# An antibody Fv against a helix-turn-helix protein

The starting design is an antibody Fv that sits across the helices and connecting loops of a helix-turn-helix domain-containing protein from Enterobacteriaceae. Structures and outcomes here are all computed, so every statement about binding is a prediction from a modeled interface.

Target: MAASPDIIKNNLEAIWELPENERSQISVFKFILSRSSISRSSLNKVLKDLNDGGYINIHRGKLLNIKNLPLKY

Starting design: VH: QVHLEESGGGLVKPGGSLRLSCVASGFTFSDYFMSWIRQAPGKGLEWLSYIGRTGRFISNADSMKGRFTISRDNARSSLYLQVHSLRVEDTAVYYCARLDLFVETAVIVLRHWGQGTLVTVSS VL: QSALTQPPSASGTPGQRVTISCSGSSSDTGIRSVHWYQQLPGTAPKLLIYSNSNRPSGVPDRFSGSRSGTSASLAISGLRSEDEADYYCAALDSSGTYTVFGTGTKVTVL

Modelled complex:
Amino acid sequence: MAASPDIIKNNLEAIWELPENERSQISVFKFILSRSSISRSSLNKVLKDLNDGGYINIHRGKLLNIKNLPLKY
Amino acid sequence: QVHLEESGGGLVKPGGSLRLSCVASGFTFSDYFMSWIRQAPGKGLEWLSYIGRTGRFISNADSMKGRFTISRDNARSSLYLQVHSLRVEDTAVYYCARLDLFVETAVIVLRHWGQGTLVTVSS
Amino acid sequence: QSALTQPPSASGTPGQRVTISCSGSSSDTGIRSVHWYQQLPGTAPKLLIYSNSNRPSGVPDRFSGSRSGTSASLAISGLRSEDEADYYCAALDSSGTYTVFGTGTKVTVL
């Protein structure tokens, strides 16, 4: 219901749409946590799964790359 | 210096269509998310849509579903809202707005607004 | 869309402090960041406060915002006649997908 994978996917796509100079300065966690009711632990698990699967690349909390996100994760 | 100029409003009959435009100046349009918001006469603000800087990210309010389409043309520094199947309850001032990122709080906020264009839907 | 609840009106005399509440219909109005807009008669809204308590450049410090538990508040200290306007809070919905505005508060300066 609340913290669905679609919410996380939409927020990652929003971050990716930011100019690189802004994207490189913001925390992915802070951005998503400030915009949704997901717990930090749930968010960490989803982001880890996406990163391990090669769908995103996060380094020091910043989104470096995004590929074709799956409909489910 | 940021300037947003809406146009394309007017009087239209129920069932009709309009294309609203917002021309931006004073900033690099292609670097910003944009939004449409409306306000019926004597009523509050209603958010309609966000569009990302490339046009690939779009988030729409449920009230837009099937009838309103947001788009942008970065070469012309212009934001659009195509409105179809208009109803009397769609009568409102339609505002275009630029979203700004505040890095320290990691929030995107409707910071700069145009003056709006009035759409009147009446028989 | 659900709306954030605000009182329909508030009033004060010049120099007084007026506060406007904003509460969510969701179980967690820690929807995390609340923003406030001022709409002077016949004009577009103007951002007053972002992320609960931050003032953008050009907004006088007599405007302040706060959040406690499930509600947020805008305070106008040293009320002036030019503060007569409609005020709206805003936040993202529970999904974090789209903006929800408050119902609006008309401030009258007596």

Numbering runs sequentially along each chain, without an antibody scheme. Heavy Phe33 and Phe57 lie against the target helix carrying Ala14 and Glu17, while heavy Arg53 and Thr54 hydrogen bond to Glu17. In CDR-H3, heavy Leu101, Val103, Ala106 and Ile108 cover a patch around target Ile26 and Phe31. Light Leu92 rests against target Arg35, and light Ser95 against target Ile7.

## The CDR-H3 tip and CDR-L1

Heavy E104W ranks lower than the starting design. Heavy Glu104, at the tip of CDR-H3, hydrogen bonds through its backbone to target Lys30, whereas the variant cannot be placed reliably on the target. Tryptophan could offer the same backbone bond, so its bulk or the loss of negative charge near the lysine may be responsible.

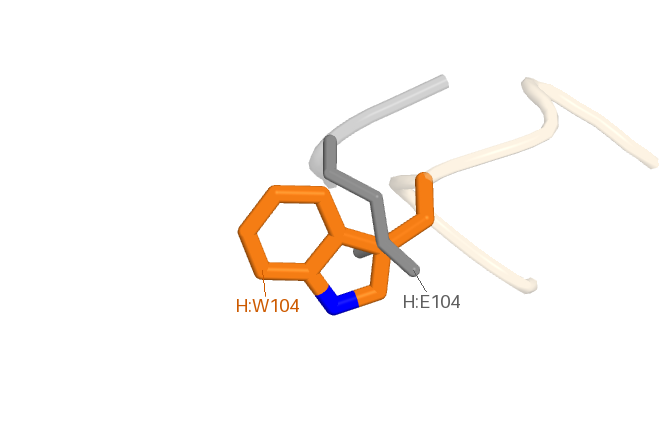
Heavy E104W, with no target residue near enough to draw; in these close-ups the old side chain is gray, the new one orange and target residues blue. The close-ups each come from a single predicted structure, whose polar contacts are dashed; the text counts only contacts that most of the models share.

Light S33H, in CDR-L1, leaves the ranking essentially unchanged. Histidine lies against target Ser34, which serine only grazes, and light Ser94 and Gly96 gain backbone hydrogen bonds to target Ser37 and Arg35. Heavy Val103 loses target Ile26, however, perhaps offsetting the gains. The starting design stays.

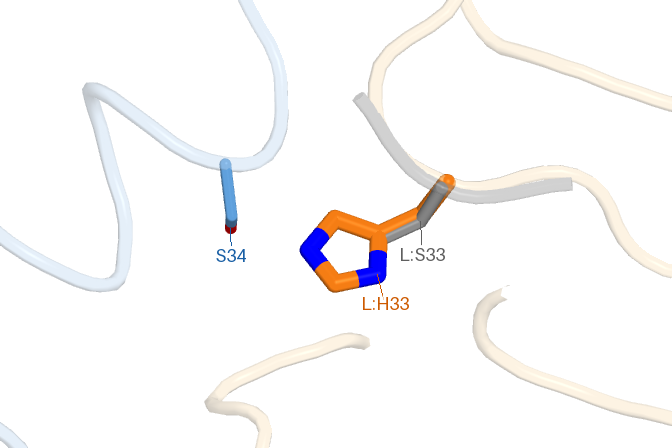
Light S33H beside target Ser34.

## The heavy-chain loops around target Glu17 and Phe31

Heavy F33W, G55P, T105G and I108F together are computed to be unfavorable. Beforehand, heavy Phe33 covers target Ala14, Glu17 and Leu18, and heavy Ile108 meets target Phe31, while heavy Gly55 and Thr105 are peripheral. The variant has no dependable binding position. Larger side chains or altered loop flexibility could each be the cause.

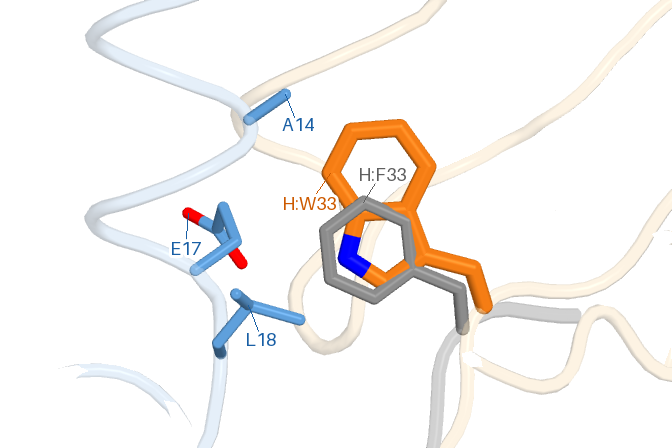
Heavy F33W with target Ala14, Glu17 and Leu18.

By the score, heavy G55Y is superior, and it becomes the best design so far. The CDR-H2 glycine just brushes target Glu17, and tyrosine makes no lasting contact with the target, so the contacts do not explain the gain.

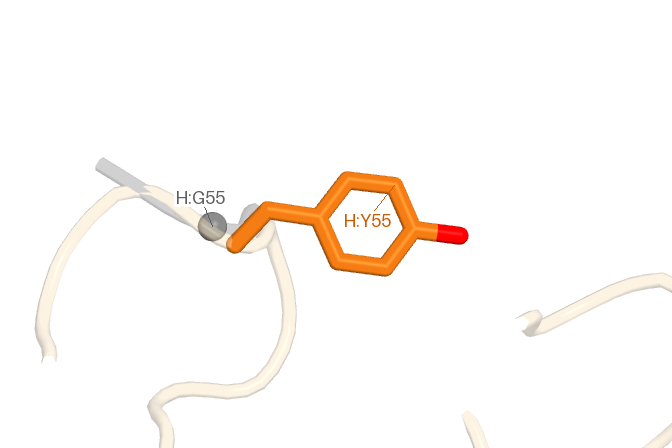
Heavy G55Y, with no target residue close enough to be drawn.

Combining heavy Y50F and R53D with light S33G and S95L is predicted to weaken binding greatly. The model no longer settles on a placement. In the best design so far, heavy Arg53 hydrogen bonds to target Glu17 and leans on Pro19, so aspartate would put a negative charge beside an acidic residue. That is a plausible cause, but the changes also involve light Ser33 at target Ser34, light Ser95 at target Ile7 and heavy Tyr50 at the fringe of target Arg35.

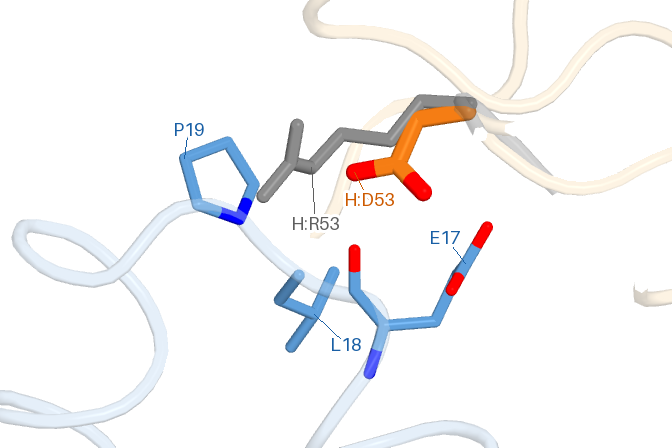
Heavy R53D, laid onto the earlier design's pose, with target Glu17, Leu18 and Pro19.

A variant with heavy D31N, G52S, L101F and I108R ranks far lower. Heavy Asp31 and Gly52 scarcely reach the target, but heavy Leu101 contacts target Glu22 and Ile26, and heavy Ile108 contacts Phe31. The new complex is too uncertain to read. Arginine at heavy 108 would bring charge onto a hydrophobic patch near target Arg35, which is suspicious, though not tested alone.

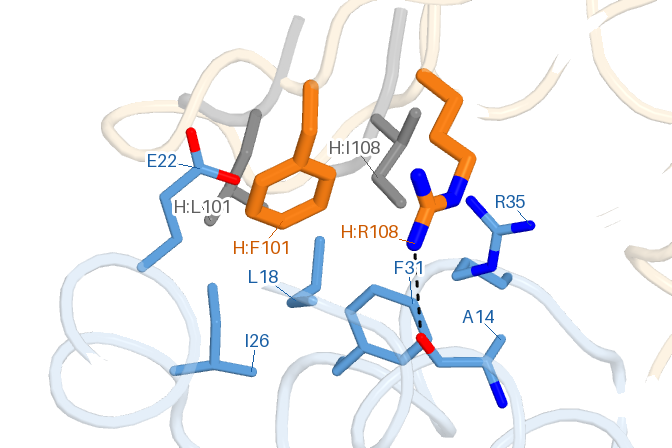
Heavy L101F and I108R among target Leu18, Ile26, Phe31 and Arg35.

Heavy T54S, L101R and A106P with light S94A are far inferior by the score. Again no reliable complex emerges. Arginine replaces a hydrophobic contact with target Ile26, and proline constrains the backbone where heavy Ala106 meets target Lys30 and Phe31. These seem likelier causes than the small changes at heavy Thr54 and light Ser94, which hydrogen bond to target Glu17 and Ser37 respectively.

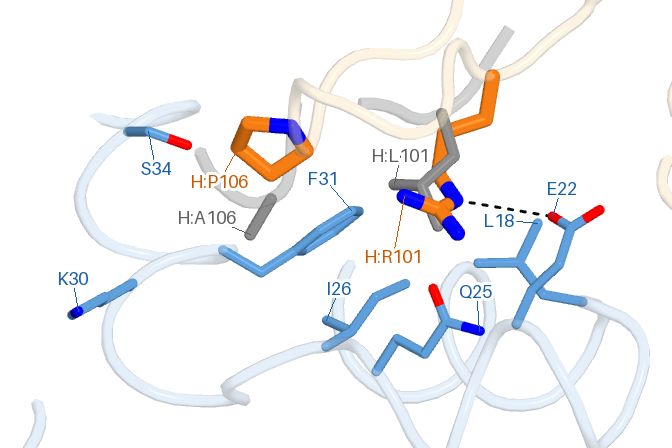
Heavy A106P and L101R near target Glu22, Ile26, Lys30 and Phe31.

## Target Arg35 and the neighboring hydrophobic patch

Light L92D is predicted to strengthen binding and is carried forward. The CDR-L3 leucine simply rests against target Arg35; aspartate keeps that contact and adds a salt bridge. Light Ser95 also gains a backbone hydrogen bond to target Asn11. Pairing the arginine's charge is the likely benefit.

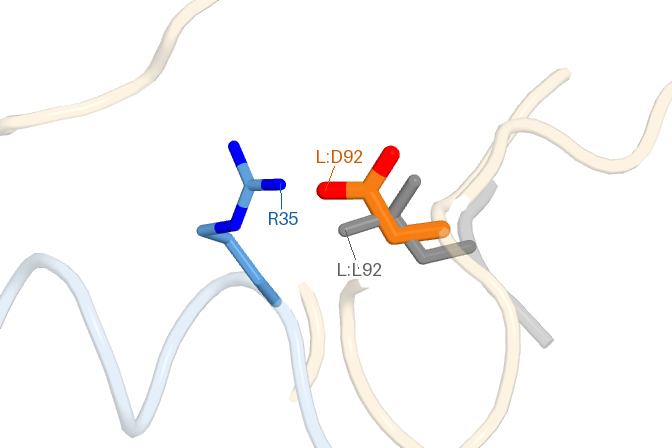
Light L92D next to target Arg35.

Heavy L101F, A106L and I108F with light R32K rank higher, giving a new best design so far. Heavy Phe101 gives up target Glu22, keeps Ile26 and reaches Leu18 and Phe31. Heavy Phe108 extends from target Phe31 to Leu18 and Arg35. Heavy Leu106 retains target Lys30 and Phe31 and adds a backbone hydrogen bond to Arg35. Light Lys32 keeps arginine's contact with target Ser34 and also hydrogen bonds to the backbone of Leu33 and Ser36.

Some contacts go, including the bond from heavy Glu104 to target Lys30. Fuller coverage of the hydrophobic patch probably outweighs them, although no single change can take the credit. Both phenylalanines appeared earlier in unfavorable variants, which shows how little a combined result says about each change.

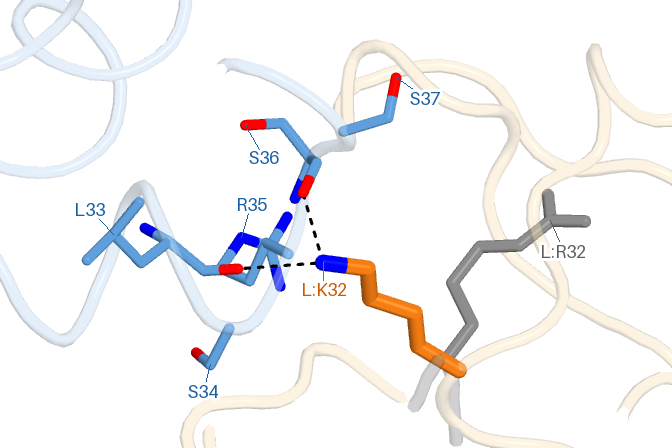
Light R32K, with the old binder laid onto the new pose, beside target Leu33 through Ser37.

The set of heavy T54W, F101K and L106V with light S95G is computed to be strongly unfavorable. The variant finds no convincing position. Lysine puts a charge where heavy Phe101 covers target Leu18, Ile26 and Phe31, and tryptophan removes the heavy Thr54 hydroxyl from beside target Glu17. Either could matter, as could the shorter valine at target Phe31 or a more flexible light-chain backbone at target Asn11.

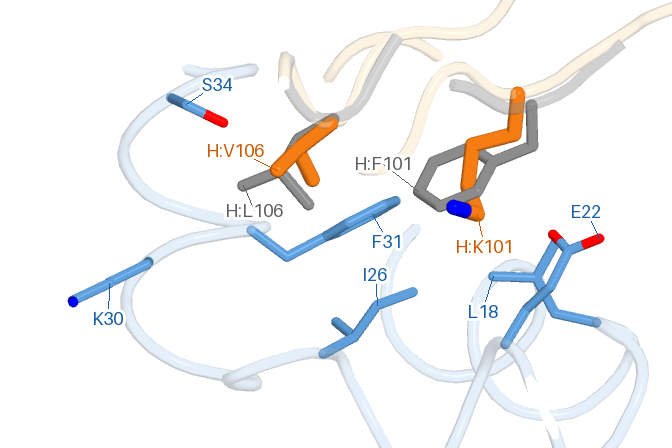
Heavy F101K and L106V with target Leu18, Ile26, Lys30 and Phe31.

## The aromatic residues against target Ala14

Heavy F33Q and F57E with light S94Q and T97I rank lower. Heavy Gln33 keeps target Glu17 but loses Ala14 and Leu18. Heavy Glu57 makes no stable contact where phenylalanine covered target Glu13, Ala14 and Glu17, perhaps because the acids repel it. Light Gln94 keeps the backbone bond to target Ser37 and reaches Met1, and light Ile97 adds target Asn11 to Asn10. These gains apparently cannot replace the aromatic rings.

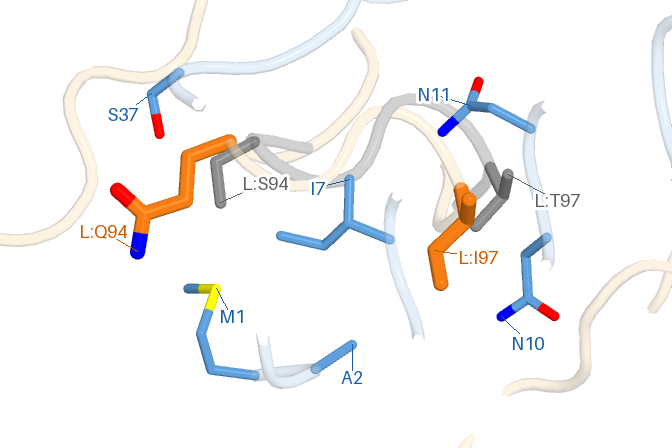
Light S94Q and T97I near target Met1, Asn10, Asn11 and Ser37.

On its own, heavy F33W is inferior by the score. Tryptophan still covers target Ala14 and Glu17 and gains a hydrogen bond to the Glu17 backbone, but it loses Leu18. Heavy Thr54 also fits less closely against target Glu17, and light Lys32 loses its bond to target Leu33. Phenylalanine seems the better fit, and this change may have contributed to the earlier loss that included it.

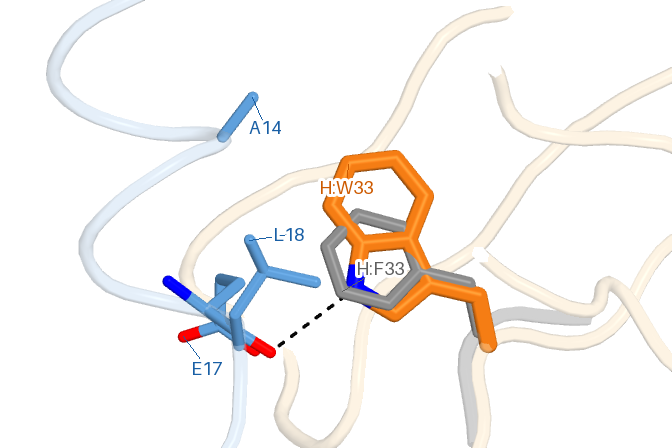
Heavy F33W against target Ala14, Glu17 and Leu18.

Heavy F57I, L106F and V107G with light S95T are predicted to weaken binding. Heavy Phe106 broadens its contacts to target Ile26 and Arg35, and light Thr95 adds target Ile7, while heavy 107 stays marginal. Heavy Ile57, however, hardly reaches target Glu13 and leaves Ala14 and Glu17. Although neighboring heavy Ile58 partly fills in, losing the ring is a plausible cost.

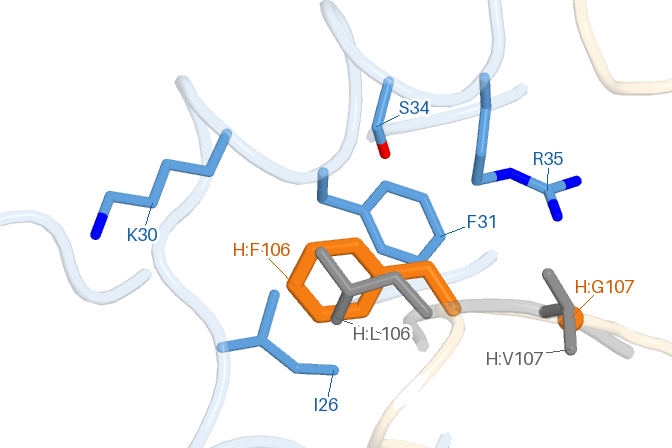
Heavy L106F and V107G with target Ile26, Lys30, Phe31 and Arg35.

## The rim of the interface

Light D28N scores about the same as the best design so far and is not kept. Neither side chain at this CDR-L1 position holds a contact with the target, so its charge appears to matter little.

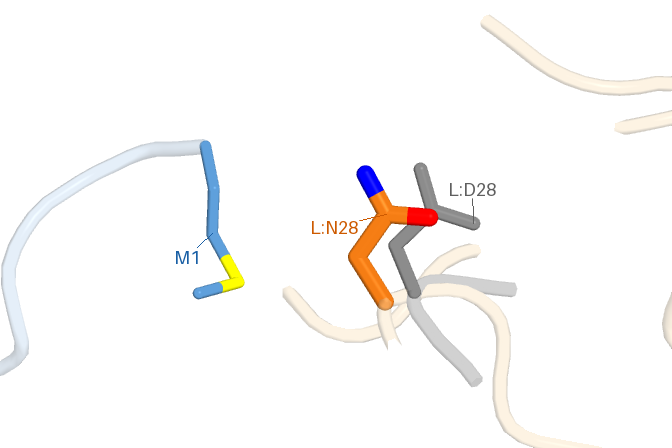
Light D28N and target Met1.

Heavy Y55G makes no appreciable difference to the ranking. Tyrosine has no persistent target contact, while restoring glycine lets the backbone of heavy 55 to 57 hydrogen bond to target Glu17, as heavy Thr54 loses some close contact there. Tyrosine stays, but its earlier advantage is not evident in this background.

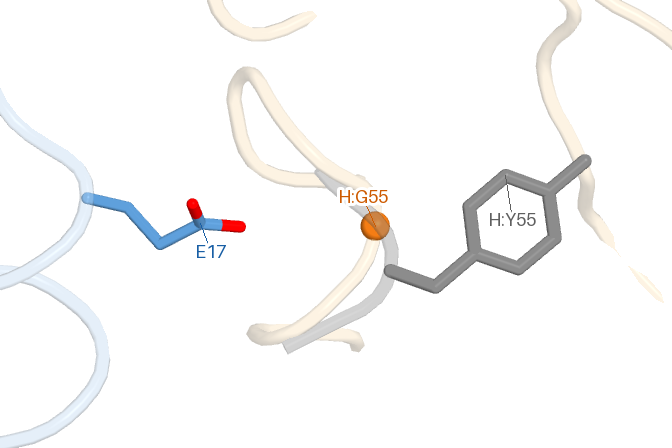
Heavy Y55G beside target Glu17.

## What the target wants

The best design overall carries heavy G55Y, L101F, A106L and I108F with light R32K and L92D. It ranks far higher than the start, and its interface is modeled with confidence.

Final design: VH: QVHLEESGGGLVKPGGSLRLSCVASGFTFSDYFMSWIRQAPGKGLEWLSYIGRTYRFISNADSMKGRFTISRDNARSSLYLQVHSLRVEDTAVYYCARLDFFVETLVFVLRHWGQGTLVTVSS VL: QSALTQPPSASGTPGQRVTISCSGSSSDTGIKSVHWYQQLPGTAPKLLIYSNSNRPSGVPDRFSGSRSGTSASLAISGLRSEDEADYYCAADDSSGTYTVFGTGTKVTVL

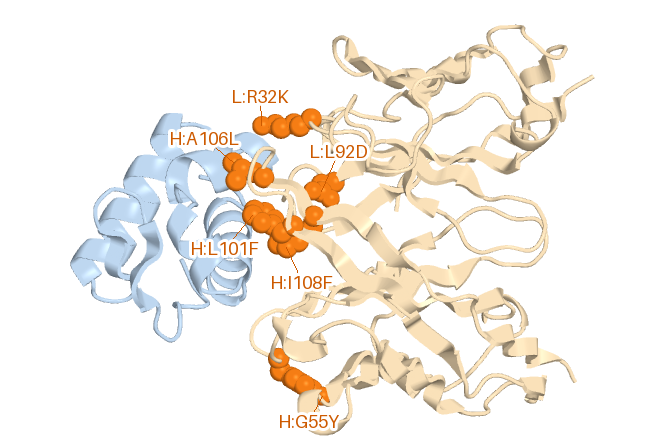
The final complex, with the target pale blue, the binder pale orange and side chains that differ from the start as orange spheres.

The predictions favor large hydrophobic side chains over target Leu18, Ile26 and Phe31, supplied together by heavy Phe101, Leu106 and Phe108. They favor phenylalanines at heavy 33 and 57 against target Ala14 and Glu17, with heavy Arg53 and Thr54 hydrogen bonding to that glutamate. Target Arg35 suits an acidic partner at light 92, and light Lys32 and the CDR-L3 backbone provide hydrogen bonds along target Leu33 to Ser37.

The predictions argue against tryptophan at heavy 33 or 104. Less directly, since these changes came in groups, they disfavor positive charge at heavy 101 or 108, acids at heavy 53 or 57, and giving up the aromatic rings against target Ala14.